# Reshaping a minibinder against a Nitrospira isomerase

The target was a putative steroid delta-isomerase from an unclassified Nitrospira, possibly one domain of the full protein: MTSENVPAVVARYFSAIGEMDPDAWAACFAEQGTSYEPGSPTPLQGHAALRQFLAGVLGAFEKITMTQDHVFLSGNRVAVKFTGRGTGKNGRAVVFEGIDVFEINQEGKIQTMWGYWNPAAMMAQLQG

The starting design was an 83-residue helical minibinder: SKDEKLRKRGEKLIDAMAFLIQVETGAEVAEKFRKRAKERLKKSKPKDHVKEVKKVLKEMVKEGLIEEKDAKAIMIITGVDSQ

The site included two helical stretches of the target, Q52 to A60 and P119 to Q127, along with loops carrying G39, P41 and N90. From the binder's first helix, D15, A16 and F19 met the first stretch, L20, V23 and E24 met the second, and Q22 reached the G39 loop. Binder R34, in helix 2, hydrogen-bonded to target Q52, while I76 and I77, in helix 4, lay against target Q127.

All structures and outcomes here were computed rather than measured, with changes in binding reflecting how a structure prediction model rated each mutant's interface.

## Binder positions 77 and 15

The I77N mutant was a poorer predicted binder than the starting design. In helix 4, the isoleucine had rested against target A60, M123, L126 and Q127, and with asparagine the model could not place the binder reliably. A polar amide was probably a poor match for this largely nonpolar patch.

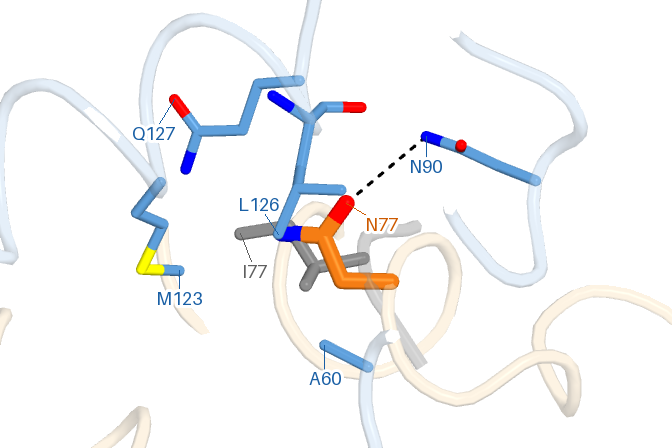
Binder substitution I77N near target A60, M123, L126 and Q127, with the old side chain gray, the new one orange and target residues blue. These views use one predicted model apiece and draw its polar contacts as dashes; the text goes by what most predictions agree on, which may be fewer bonds.

D15S with T78W sharply reduced predicted binding. Binder D15 had touched target A55, while T78, in helix 4, had only grazed target K89. The mutant's position was uncertain, and the two effects could not be separated.

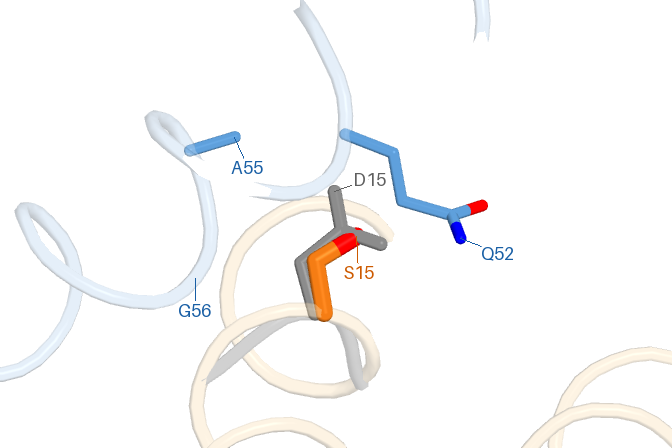
D15S near target Q52, A55 and G56, with the mutant overlaid on the earlier design's pose.

Pairing D15E with I77S also gave much lower predicted affinity, and no dependable binding arrangement emerged. Glutamate preserved the charge beside target A55, whereas serine removed nonpolar bulk facing target M123 and L126. That made I77S the likelier cause, though it was not tested alone.

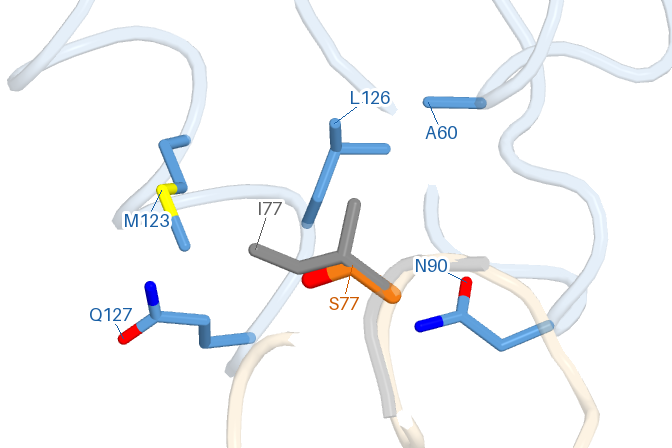
I77S beside target A60, M123, L126 and Q127.

## The surface around target M123

L20F improved predicted binding, and this mutant became the current lead. From helix 1, leucine had contacted only target M123, but phenylalanine also reached A60, M122 and L126. By bridging the two helical stretches, the ring seemed to outweigh the loss of a hydrogen bond between the binder's I76 backbone and target N90.

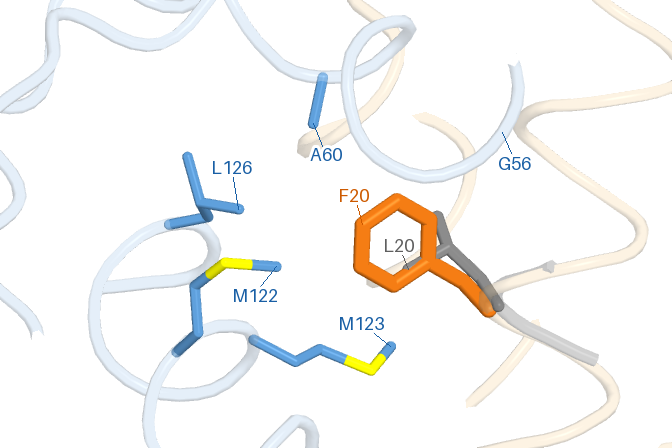
L20F among target A60, M122, M123 and L126.

F20I scored far below the current lead. Isoleucine retained only the contact with target M123, and the binder shifted, pulling its E24 off target M123 and its I77 off target A60. In this sequence, at least, the shorter branched side chain apparently could not stand in for the ring.

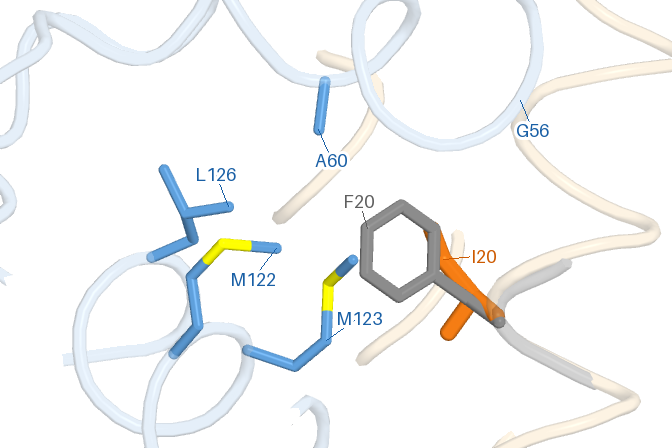
F20I facing target A60, M122, M123 and L126.

Together, V23I and E24L made a better predicted binder, and both joined F20 in the current lead. Binder residue 23 kept target P119 and M123 and exchanged A120 for G39, while residue 24 still met M123, now without a charge. The hydrogen bond from binder I76 to target N90 returned, although F20 lost target L126 and I77 lost target A60. More nonpolar cover around the methionine may have helped, but neither substitution could be credited separately.

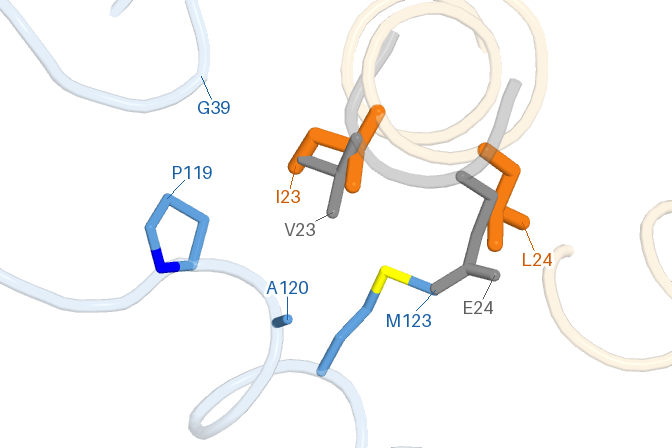
V23I and E24L with target G39, P119, A120 and M123.

Predicted affinity was far lower with I77H. The isoleucine had lain against target M123, L126 and Q127, and the mutant had no reliable placement. As with asparagine and serine, a more polar side chain appeared ill suited here.

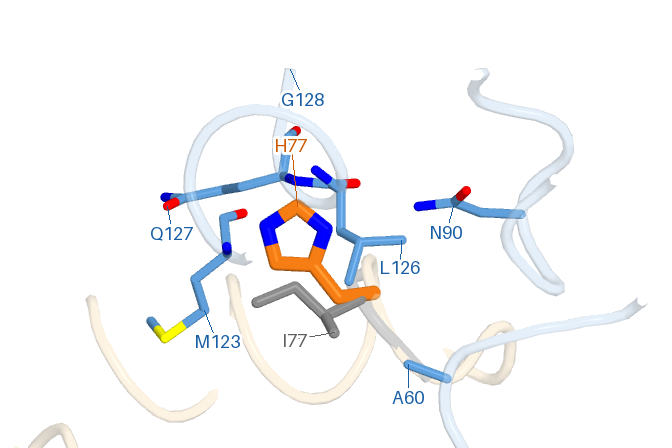
I77H near target M123, L126 and Q127, with the mutant superimposed on the earlier design's pose.

## The target's Q52 helix and its surroundings

The combination of F19W and Q22M was a much poorer predicted binder. Tryptophan kept the phenylalanine's contacts with target F53, G56 and V57 and added W117, P119 and M122. Methionine lay against target S40 and P41 but could not reproduce the glutamine's hydrogen bond to the G39 backbone, and binder R34 lost its bond to target Q52. The added nonpolar contact may not have repaid these polar losses.

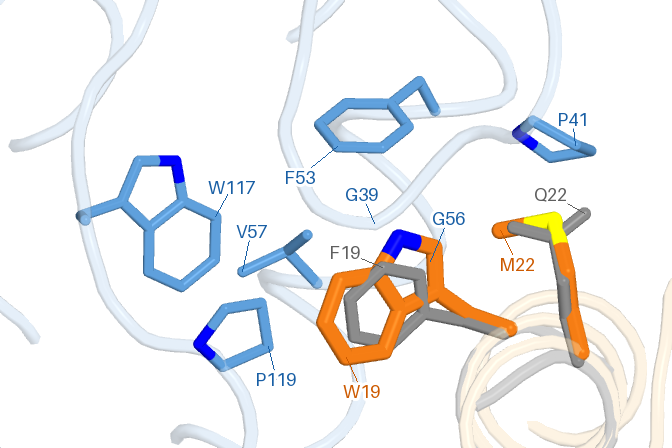
F19W and Q22M with target G39, P41, F53, V57 and W117.

R34T with G79Q greatly reduced predicted binding and left the binder's position unresolved. Threonine was probably too short to reach target Q52 as arginine had. Binder G79, a loop residue that had only brushed target K89, may also have supplied backbone flexibility that glutamine lacked.

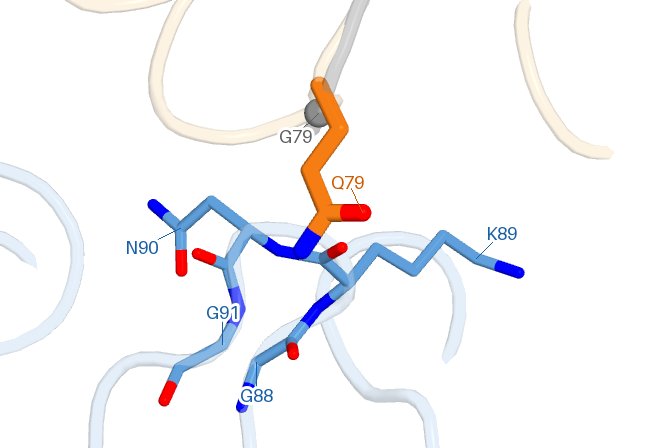
G79Q beside target K89 and N90, with the mutant overlaid on the earlier design's pose.

On its own, D15W scored far below the current lead. Aspartate had sat against target A55, whereas tryptophan merely skimmed Q52 and G56, and binder R34 lost both its hydrogen bond and its packing with Q52. The large ring may have disturbed that neighboring interaction.

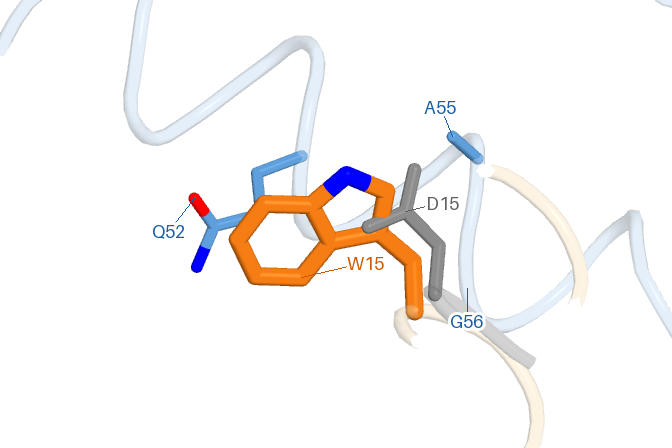
D15W next to target Q52, A55 and G56.

The triple mutant F19S, F20M and I76G had much lower predicted affinity, and the model found no convincing complex. The substitutions removed both aromatic rings from the binding face of helix 1, along with the helix 4 side chain that had met target Q127. Lost nonpolar contact or a helix loosened by glycine could each have contributed.

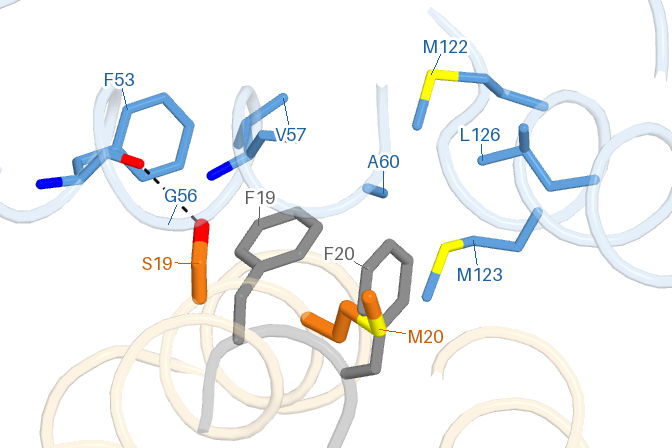
F19S and F20M facing target F53, V57, A60, M122 and M123.

Predicted binding fell steeply with D15V and I23S. Valine still touched target A55, but serine gave up target G39 and P119 and kept only M123. Binder F20 also lost target M122, and R34 disengaged from target Q52. Since R34 had done the same with D15W, the aspartate may have helped position the oppositely charged arginine.

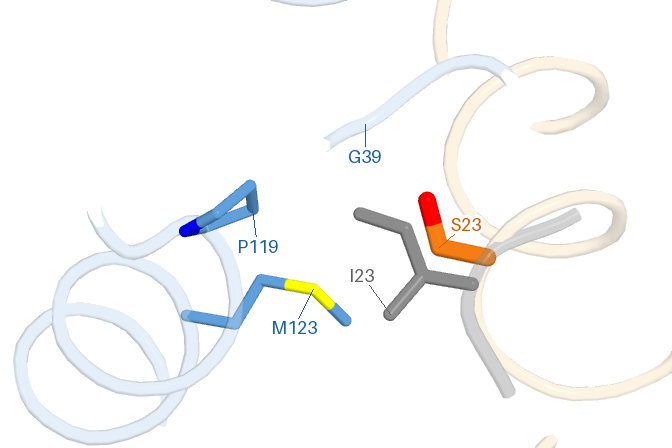
I23S near target G39, P119 and M123.

## The target's loops and adjoining helices

A27G with I76N scored above the current lead and replaced it. In helix 2, residue 27 only grazed target P41 both before and after. Residue 76 lost its contact with target Q127 but hydrogen-bonded to N90 as asparagine, where isoleucine had done so through its backbone. Elsewhere, binder F20, I23 and I77 gained target L126, A120 and A60, respectively. A polar partner for N90 and a closer overall fit were plausible explanations, though neither substitution was isolated.

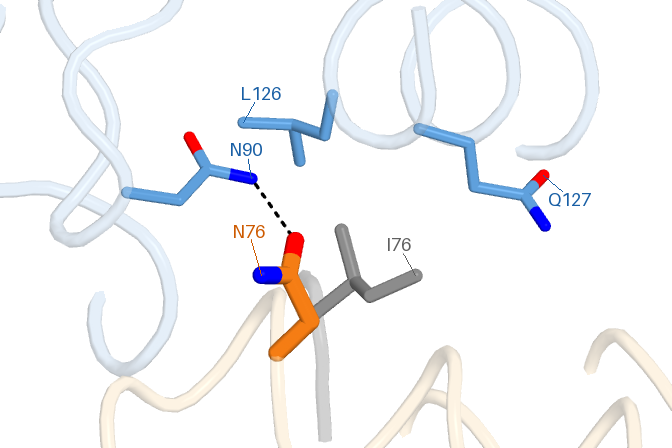
I76N beside target N90, L126 and Q127.

Combining F20I, Q22T and G26S raised predicted affinity, and all three were carried forward. Binder residue 20 again touched only target M123. Threonine lost the hydrogen bond to target G39 and only brushed that loop, while binder loop residue 26 made no consistent contact in either form. Binder F19, however, now reached target M122 and M123, perhaps taking over some of the missing ring's work. The contacts did not fully explain the gain, but the contrast with F20I alone suggested that this substitution's effect depended on its neighbors.

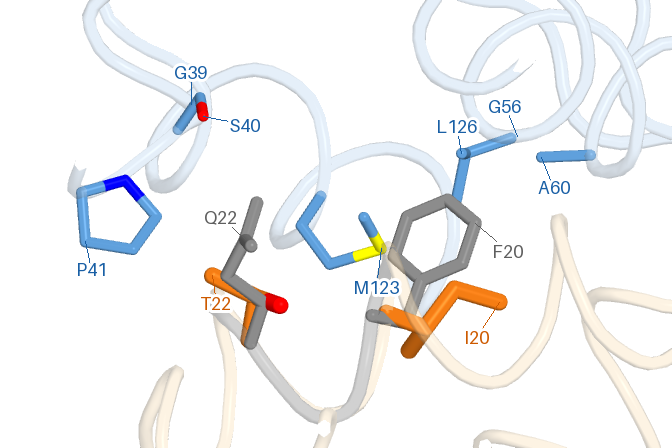
F20I and Q22T with target G39, P41, A60, M123 and L126.

R34L together with I77H produced a far poorer predicted binder that could not be placed with confidence. Leucine had no side-chain hydrogen bond to offer target Q52, and histidine brought polarity to a position that had faced target A60, M123 and L126. I77H alone had been enough for a large drop in an earlier lead.

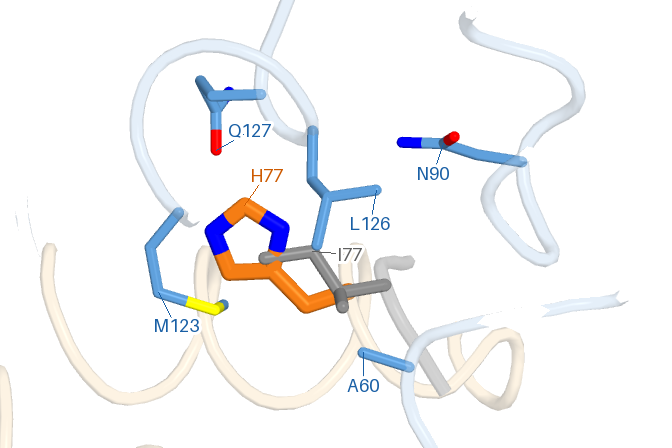
I77H among target A60, N90, M123 and L126.

With D15A, I20L and N76R, predicted binding was strongly reduced. The replaced residues had met target A55, M123 and N90, respectively. Losing the aspartate or crowding N90 with arginine might have mattered, but there was no trustworthy pose to tell.

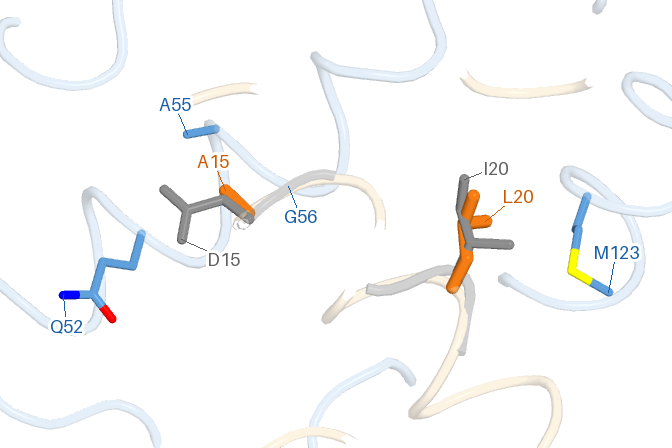
D15A and I20L near target Q52, A55, G56 and M123.

## The patch around target G56 and G59

A16V scored far below the current lead. In helix 1, alanine had fitted against target G59. Valine also reached A60, but binder D15 lost its contact with target A55. A target glycine lets another helix approach closely, so even this modest extra bulk may have wedged the two apart.

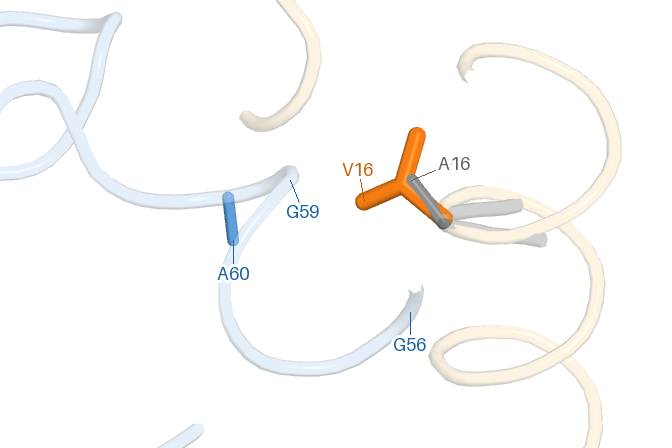
A16V opposite target G56, G59 and A60.

Predicted affinity was much lower for F19Y paired with R34Y. Binder Y19 kept target F53, G56, V57 and M123 but lost M122, while Y34 touched target Q52 without hydrogen-bonding to it. The missing bond, a hydroxyl in nonpolar surroundings, or both could have been responsible.

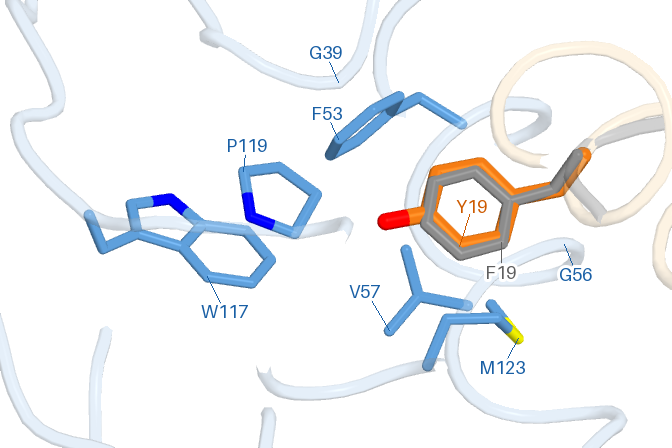
F19Y against target F53, G56, V57 and M123.

## What this target wants from a binder

The best design overall was the lead formed by adding F20I, Q22T and G26S: SKDEKLRKRGEKLIDAMAFIITILTSGEVAEKFRKRAKERLKKSKPKDHVKEVKKVLKEMVKEGLIEEKDAKAIMNITGVDSQ

It differed from the start by L20I, Q22T, V23I, E24L, G26S, A27G and I76N, and was a far better predicted binder with a confidently modelled interface.

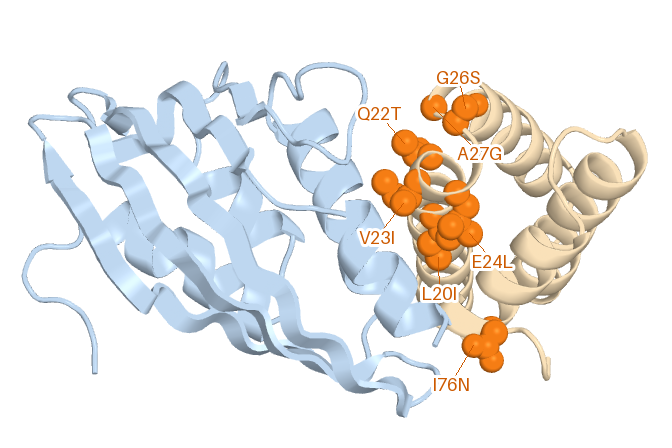
The final complex, with the target pale blue, the binder pale orange and side chains that differ from the start as orange spheres.

The predictions favored a nonpolar binder face centered on target M123. Phenylalanine at binder position 19 spanned target F53, G56, V57, M122 and M123, isoleucine at 23 covered the P119 region, and isoleucine at 77 met A60, M123 and L126. Binder position 20 was nonpolar in every lead, with phenylalanine favored in single substitutions and isoleucine succeeding only alongside other changes.

Around that core, the predictions favored a small alanine at binder position 16, aspartate at 15, arginine at 34 to hydrogen-bond with target Q52, and asparagine at 76 to do the same with target N90. They argued against polar residues at binder position 77 and extra bulk at 15 or 16. Replacing binder F19 or R34, or putting serine at 23, also looked best avoided, although that evidence came only from combined substitutions.